Student: The target is a type II toxin-antitoxin system RelE/ParE family toxin from Bacteroidota.

Target sequence: MALTVEWSEDANESFERILDYLQSQWGLKVVRAFVRKTYEFLDLLVAFPEIGSVENSERQIRGFVLVKQITVFYIRKNDSIVLLNFYDNRQKPTSKRR

Starting nanobody, numbered sequentially: EVQLLESGGGLVQAGDSLRLSCAASGRTFSVPDMGWFRQAPGKEREFVAAINWYSGNTYYADSVKGRFTISRDNAKNTVYLQMNSLKPEDTAIYYCAAGKYYSRPGDSVSQPNAYWGQGTQVTVSS

Folding the sequences together gives this model.
């Protein structure tokens, strides 16, 4: 009874936009590294669906900081995890001290 | 967008071997999984094998384990299916597929952004 990962249209579009940006600014090695980290995270997410922090308790939206600049948001459904989007974190709270 | 081009199908006898190829082009870095599905006349399409490029992990349907081997040439963005000890029940149209398949690559037919080849016929006579 393994969970599946579904990509919403917004998740697909935001992921592709990040890949295009990374390729244009940093080249394919950086793009491939980001794709690898993303998919390694998805393997972990299927094993531990509650790994992300609850970001909206009413809708049960969870977020996970994938890299400093990117948070992925998702929800759990019965037999699946639905990726909602990949969000640019330039406003993350970690900047308060710095 | 990814394009997939299959080749290598044909008519063989039971016990023979055959190798299928699937060349991928386009934004291949955005699709971590590639694999093979097959569909015999009057039957549902079924998963055969898959491989991901980022870890090299492979997955096989029980009906082909030990007889089929999937591999990938990352430089050519090409996936191969080596089919040994072929049986008449392996007769089908074999489709190459690529997409954002996670946890179970063989369940990807309902996922958005799956890409499919046109298929190549494999016929195994007894």
């Amino acid at each position: 009874m393994a969970l599946t990962v579904e990509w919403s249209e917004d998740a697909n579009e935001s992921f592709e936009r990040i890949l295009d940006y990374l390729q244009s600014q940093w080249g394919l090695k950086v793009v491939r590294a980001f794709v690898r980290k993303t998919y390694e995270f998805l393997d972990l997410l299927v094993a531990f669906p509650e790994i992300g922090s609850v970001e909206n308790s009413e809708r049960q939206i969870r977020g996970f900081v994938l890299v400093k600049q990117i948070t992925v948001f998702y929800i759990r459904k019965n037999d699946s995890i639905v990726l909602l989007n990949f969000y640019d974190n330039r406003q993350k709270p970690t900047s308060k001290r710095r | 967008e990814v394009q997939l081009l299959e080749s290598g199908g044909g008519l063989v006898q039971a016990g023979d071997s055959l190798r299928l190829s699937c060349a991928a082009s386009g934004r291949t870095f955005s699709v971590p999984d590639m694999g093979w599905f097959r569909q015999a006349p009057g039957k549902e399409r079924e998963f055969v094998a898959a491989i991901n490029w980022y870890s090299g992990n492979t997955y096989y349907a029980d009906s082909v384990k030990g007889r089929f081997t999937i591999s990938r040439d990352n430089a050519k963005n090409t996936v191969y299916l080596q089919m040994n000890s072929l049986k008449p029940e392996d007769t089908a149209i074999y489709y190459c597929a690529a997409g954002k398949y996670y946890s179970r690559p063989g369940d990807s037919v309902s996922q958005p952004n799956a890409y499919w080849g046109q298929g190549t016929q494999v016929t195994v006579s007894s």

Tutor: The structures and binding outcomes here are all predictions, with no measurements behind them.

Student: Where does Ser30Asn/Tyr54Asn/Pro112Gly stand relative to the starting binder?

Tutor: Behind it in predicted binding. The mutations fall in CDR1, CDR2 and CDR3 respectively, but neither design is placed reliably on the target, so contacts cannot explain why.

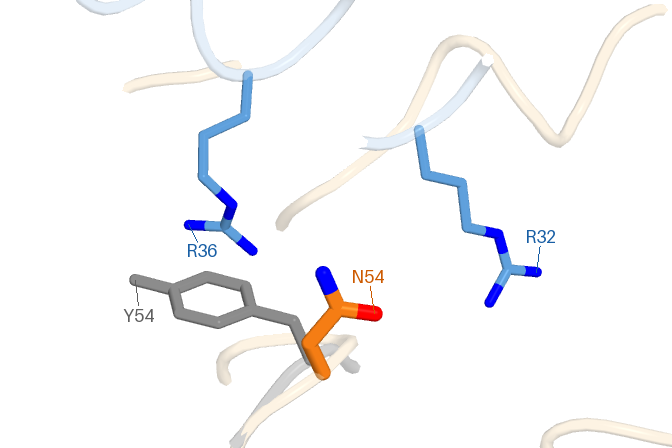
Tyr54Asn near Arg32 and Arg36, with the old binder overlaid on the new pose, old side chain gray, new orange and target residues blue. In every panel, a dashed line is a polar contact in that particular model; the description keeps to bonds found in a majority of the models.

Student: How does Tyr54Lys/Ser103His/Pro112Ile affect complex formation?

Tutor: It is predicted to be disfavoured. CDR2 trades an aromatic ring for a positive charge and CDR3 gains bulk, again without a dependable pose.

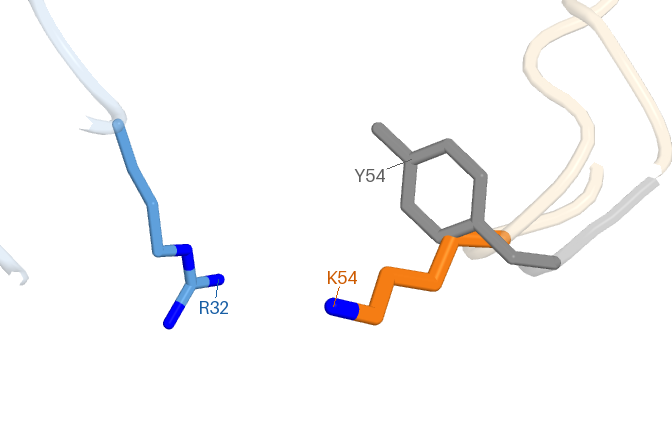
Tyr54Lys near target Arg32, with the old binder overlaid.

Student: Is Arg27Tyr/Asp107Asn/Gln111Lys a gain-of-binding variant?

Tutor: No, it is predicted to lose binding. Charges change in CDR1 and CDR3, but their partners, if any, are uncertain.

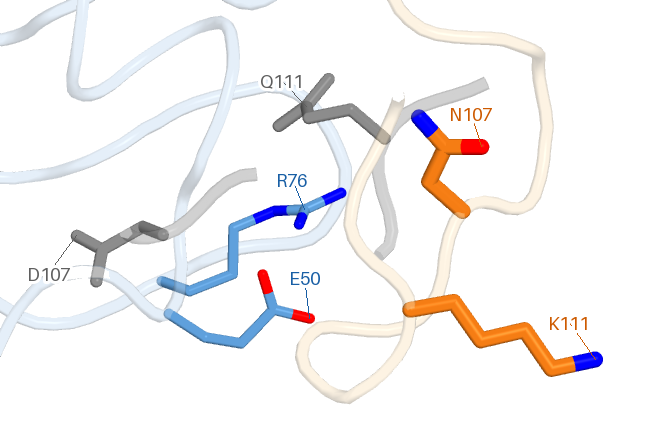
Gln111Lys and Asp107Asn near target Glu50 and Arg76, with the old binder overlaid.

Student: Is binding lower or higher after Phe29His/Tyr54Asp?

Tutor: Lower, by prediction. Aromatic residues in CDR1 and CDR2 give way to more polar ones, and the placement remains unsettled.

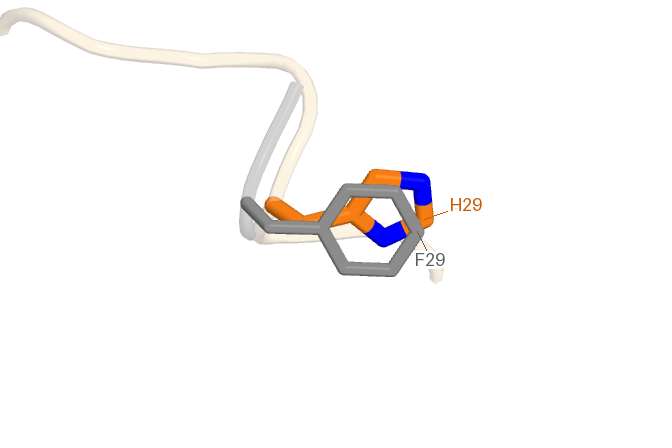
Phe29His with the old binder overlaid and no target residue close enough to draw.

Student: Where does Arg27Tyr alone stand?

Tutor: Behind the starting binder in the predictions. That suggests arginine suits this CDR1 position better, though there are no trustworthy contacts to say why.

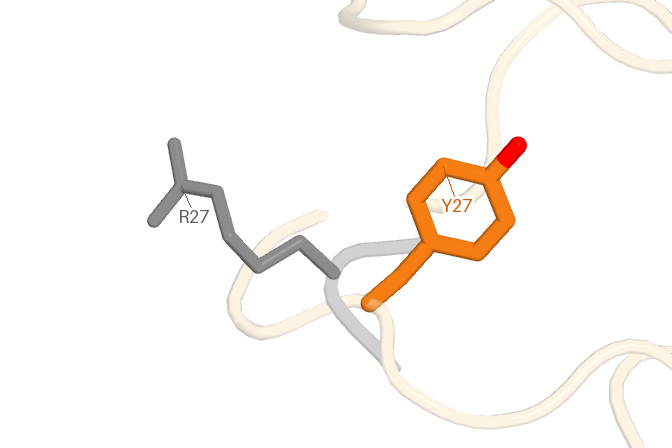
Arg27Tyr with the old binder overlaid and no target residue nearby.

Student: What does Phe29Val/Tyr54Arg/Tyr102Leu do to complex formation?

Tutor: It is predicted to hinder it. Each CDR loses an aromatic ring, and no convincing pose emerges. The starting binder is still the incumbent.

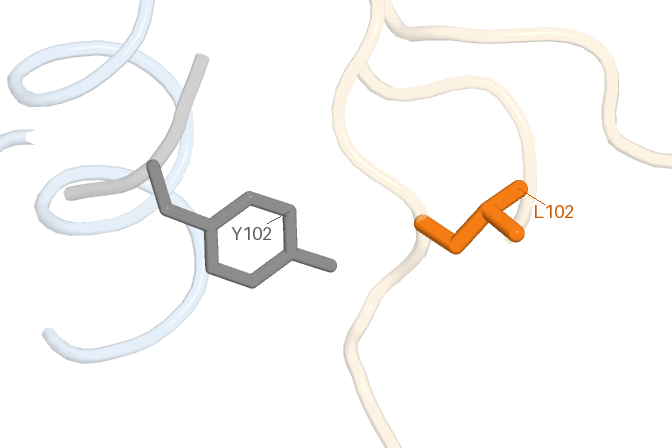
Tyr102Leu with the old binder overlaid and no target residue in range.

Student: Does Ser30Thr count as a gain of binding?

Tutor: Yes, a predicted gain, and it becomes the incumbent. A credible pose appears, with Thr30 in CDR1 resting against Glu16 on a target helix. Threonine keeps serine's hydroxyl and adds a methyl group, which may improve the fit or steady the loop.

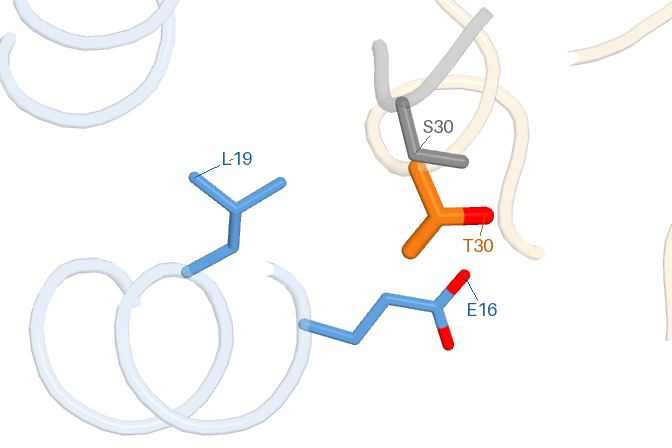
Ser30Thr beside target Glu16 and Leu19.

Student: Does binding rise or fall with Asp33Glu/Tyr59His/Ser103Ile?

Tutor: It is predicted to fall, and the pose becomes uncertain. In the incumbent, Asp33 in CDR1 only grazes target Tyr39, Tyr59 in CDR2 brushes target Asp43, and Ser103 in CDR3 skims target Thr4 and Val5. Such light contacts do little to explain the loss.

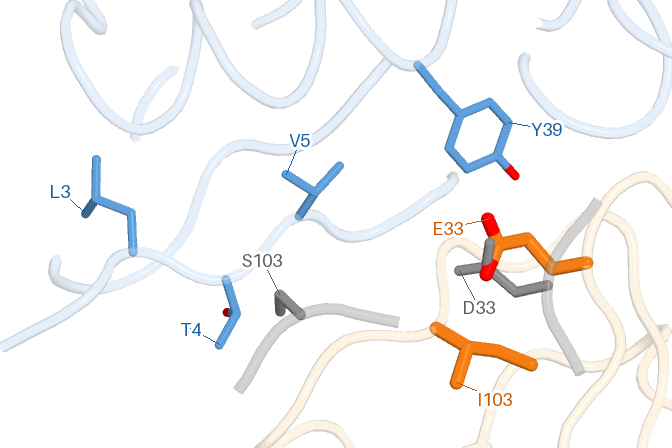
Asp33Glu and Ser103Ile with target Leu3, Thr4, Val5 and Tyr39.

Student: How does Val31Ile/Lys100Phe/Pro112Ser compare with the incumbent?

Tutor: Far behind in predicted binding, with no reliable pose. Lys100 in CDR3 lies against the target's Trp7 and Phe15, hydrogen-bonds to its Asn12 and forms a salt bridge with its Glu16. Phenylalanine cannot make those polar interactions, a plausible cause. However, Pro112, which touches target Trp7, changes too, as does Val31, which has no steady contact.

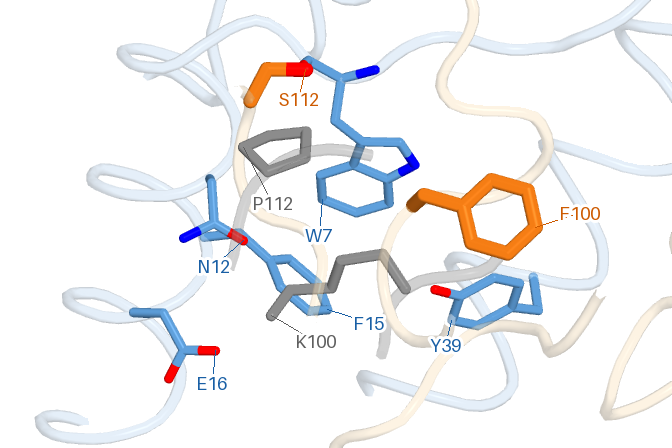
Lys100Phe and Pro112Ser with target Trp7, Asn12, Phe15, Glu16 and Tyr39.

Student: What is the effect of Tyr54Trp on complex formation?

Tutor: It is predicted to be strongly disfavoured. Tyr54 nestles against Val35, Arg36 and Tyr39 on a target helix, and with tryptophan the pose is no longer dependable. Being aromatic is apparently not enough: the larger ring may fit poorly, or the hydroxyl may matter.

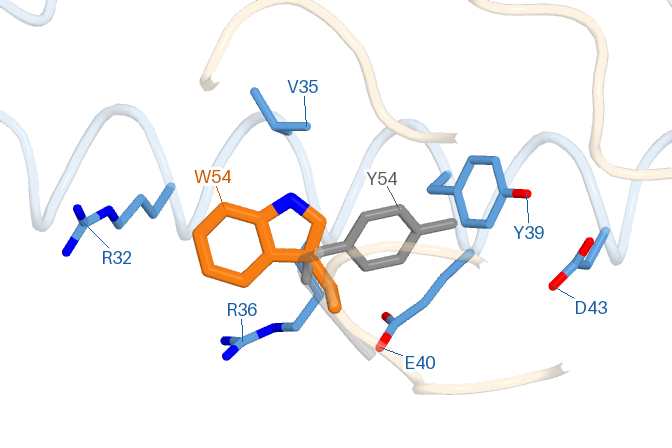
Tyr54Trp with target Arg32, Val35, Arg36 and Tyr39.

Student: Should Thr30Val/Pro32Asp/Pro112Val be considered a gain?

Tutor: No, it is a large predicted loss, without a settled pose. Thr30 gives up its hydroxyl beside target Glu16, and Pro112 is replaced beside target Trp7. Pro32 in CDR1 sits on target Val35 and Tyr39, a largely nonpolar patch that probably suits aspartate badly, though the effects cannot be separated.

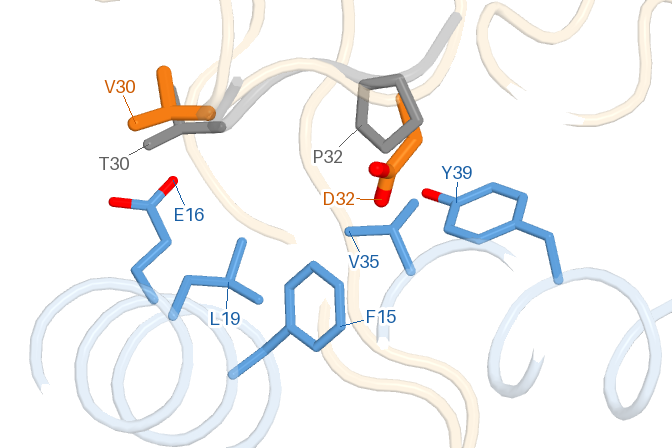
Thr30Val and Pro32Asp overlaid on the earlier pose, near target Glu16, Val35 and Tyr39.

Student: Is binding lower or higher after Pro32Glu/Asp33Glu/Pro112Trp?

Tutor: Much lower, as modelled, and the placement is unclear. An acid again replaces the proline on target Val35 and Tyr39, Asp33 lengthens, and a bulky ring replaces the proline on target Trp7. Losing both prolines could also loosen the loops.

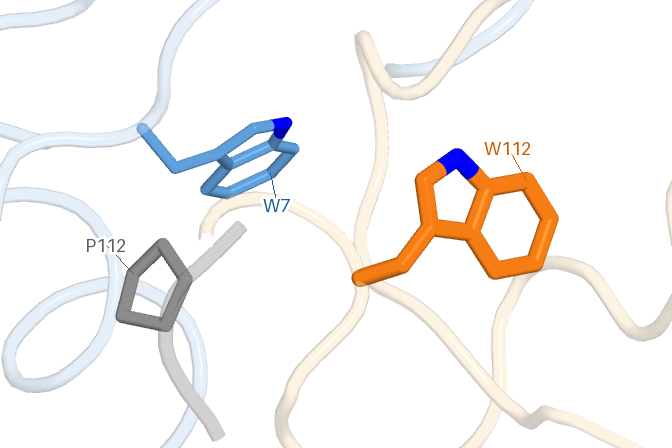
Pro112Trp overlaid on the earlier pose, beside target Trp7.

Student: Where does Arg27Tyr/Thr30Leu/Asp33Trp stand?

Tutor: Far behind the incumbent in the predictions, with no credible pose. Tyrosine cannot keep Arg27's salt bridge to target Asp20. The larger residues at 30 and 33 may also crowd target Glu16 and Tyr39.

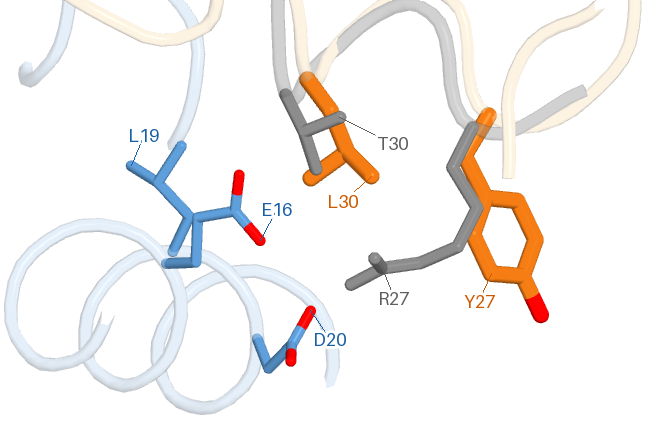
Thr30Leu and Arg27Tyr overlaid on the earlier pose, near target Glu16, Leu19 and Asp20.

Student: How does Asp33Val/Tyr101Phe/Asp107Leu affect complex formation?

Tutor: It is predicted to be strongly favoured, and this becomes the incumbent. Tyr101 in CDR3 lies against the target's Val5, Tyr39 and Leu42, hydrogen-bonding to its Asp43 and, through backbone, its Tyr39. Phe101 merely brushes that tyrosine. Asp33's light touch on target Tyr39 and Asp107's contact with target Thr4 also go, with neither replacement making steady contact.

Student: Then where might the gain come from?

Tutor: Possibly from elsewhere. Arg27 adds a salt bridge to target Glu16, while Lys100 now packs against that glutamate and makes a backbone hydrogen bond with target Tyr39. Removing two negative charges may ease the approach to this acidic patch, but no mutation can be credited alone.

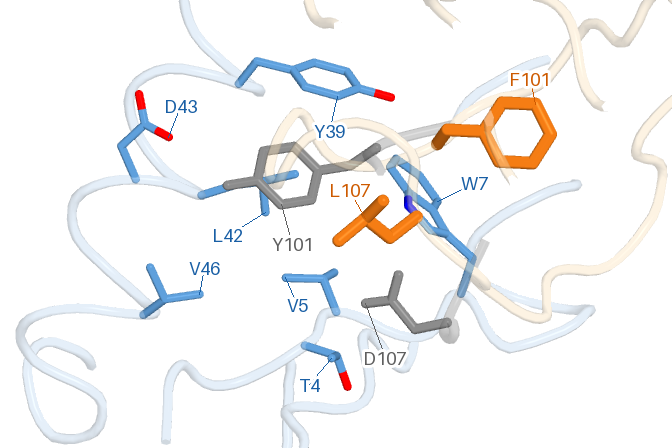
Tyr101Phe and Asp107Leu with target Thr4, Val5, Tyr39, Leu42 and Asp43.

Student: Is Ser55Val/Lys100Ile a gain-of-binding variant?

Tutor: No, it is predicted to lose heavily, and the pose turns unreliable. Ser55 in CDR2 only grazes target Arg36, so Lys100 is the likelier cause. Isoleucine, like phenylalanine, lacks the charged tip that engages target Asn12 and Glu16.

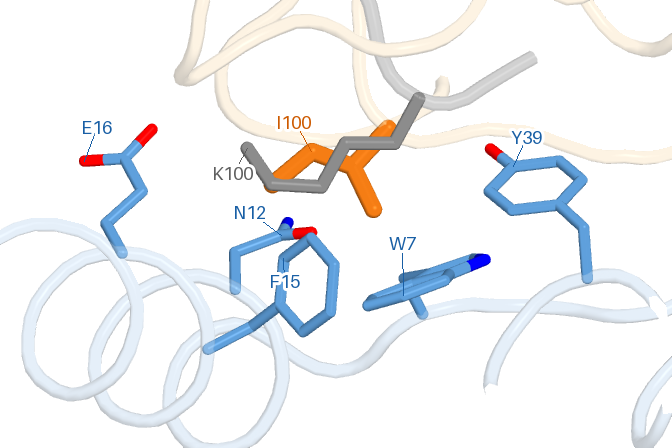
Lys100Ile with target Trp7, Asn12, Phe15, Glu16 and Tyr39.

Student: Does binding go up or down with Phe101Gln/Pro112Leu?

Tutor: Sharply down, by prediction, with no firm placement. Phe101 has only a light contact with target Tyr39, and Pro112 rests on target Trp7. These contacts hardly account for so large a drop; either residue might help shape CDR3.

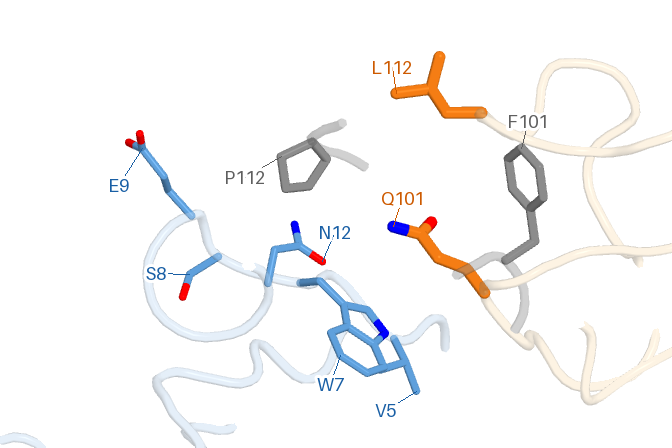
Phe101Gln and Pro112Leu with target Val5, Trp7, Glu9 and Asn12.

Student: Where does Trp53His/Tyr54Lys/Arg104Tyr fall against the incumbent?

Tutor: Far behind in predicted binding, and its pose is uncertain. Trp53 in CDR2 covers target Val31 and Arg32. Tyr54 sits on target Val35, Arg36 and Tyr39, with a backbone hydrogen bond to that arginine. Histidine offers less surface, and lysine brings positive charge near the arginines, so both may hurt. Arg104 in CDR3 has no steady contact to lose.

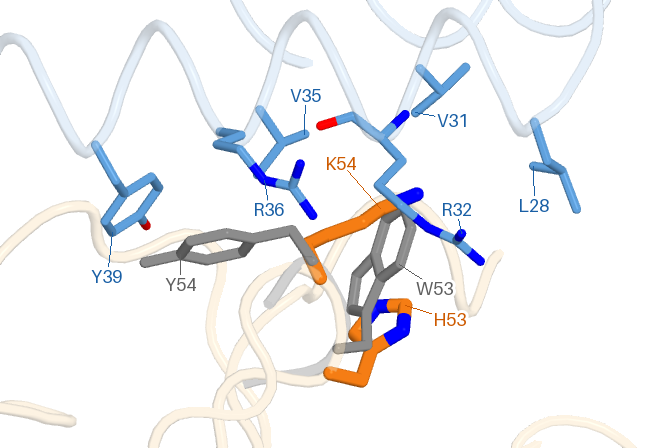
Tyr54Lys and Trp53His overlaid on the earlier pose, near target Val31, Arg32, Val35, Arg36 and Tyr39.

Student: What does Phe29Leu/Trp53Thr/Tyr54His do to complex formation?

Tutor: It is predicted to hinder it greatly, leaving no dependable pose. Phe29 in CDR1 fits among target Leu19, Asp20, Gln23, Leu28 and Val31. Shrinking it along with both CDR2 rings probably leaves too little surface against the target's helices.

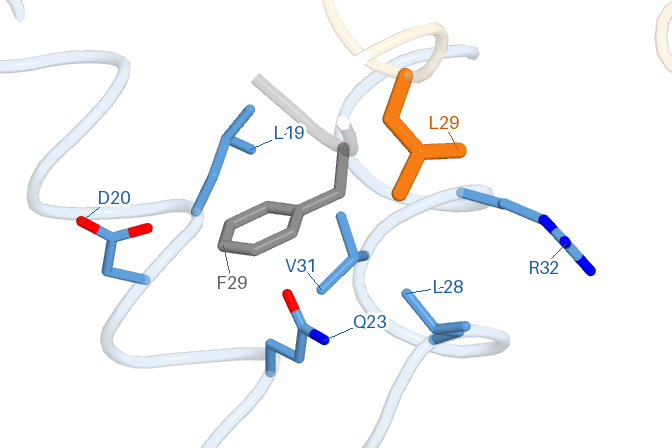
Phe29Leu with target Leu19, Asp20, Gln23, Leu28 and Val31.

Student: Does Tyr102Gln/Asn113His gain binding?

Tutor: Yes, it is predicted to, and it becomes the incumbent. In CDR3, Gln102 keeps Tyr102's contact with target Val5 but gives up target Leu42, Val46 and the hydrogen bond to target Asp43. Asn113 touches only target Asn12, whereas His113 also packs against target Trp7 and Glu9 and hydrogen-bonds to that tryptophan's backbone. Pro112 loses its contact with target Trp7. The histidine's added interactions may outweigh the losses, though neither mutation is tested alone.

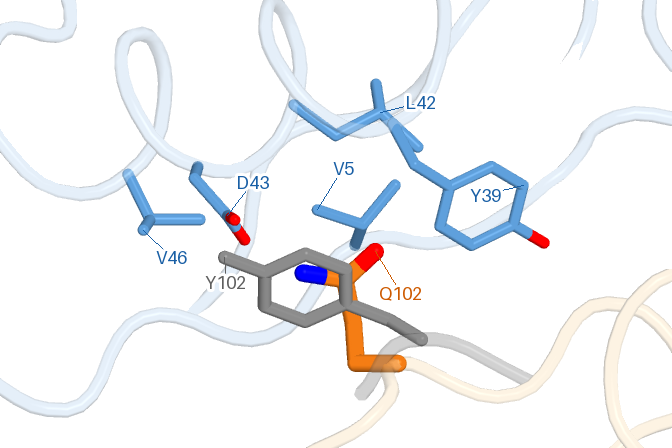
Tyr102Gln with target Val5, Tyr39, Leu42, Asp43 and Val46.

Student: Which design is best overall?

Tutor: This one, carrying Ser30Thr/Asp33Val/Tyr101Phe/Tyr102Gln/Asp107Leu/Asn113His. Its predicted binding is far better than the starting binder's, with moderate confidence in the interface.

Final sequence: EVQLLESGGGLVQAGDSLRLSCAASGRTFTVPVMGWFRQAPGKEREFVAAINWYSGNTYYADSVKGRFTISRDNAKNTVYLQMNSLKPEDTAIYYCAAGKFQSRPGLSVSQPHAYWGQGTQVTVSS

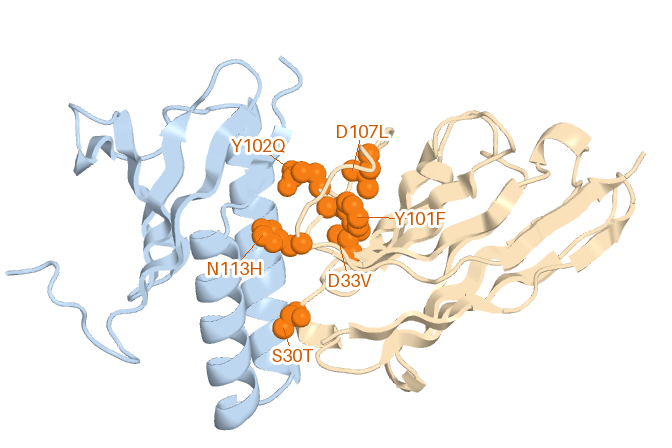
The final complex, with the target pale blue, the binder pale orange and side chains differing from the start as orange spheres.

Student: So what does this target want from a binder?

Tutor: The predictions favour positive charge facing the target's Glu16 and Asp20. Binder Arg27 pairs with both, and Lys100 reaches the glutamate while lying along target Trp7 and Phe15. A small threonine at 30 suits the same patch.

They also favour ring-shaped side chains against the target's helices: Phe29 by target Leu19, Leu28 and Val31, Trp53 on target Val31, Arg32 and Val35, and Pro32 and Tyr54 on target Val35 and Tyr39. By the target's first strand, His113 offers packing and a hydrogen bond at Trp7, while Gln102 touches Val5. The binder's hydrogen bonds to target Asp43 appear dispensable.

The predictions argue against tryptophan at 54 and tyrosine at 27. Less certainly, since these come only in combinations, they suggest avoiding nonpolar replacements for Lys100, acids at 32, and smaller residues at 29, 53 and 54.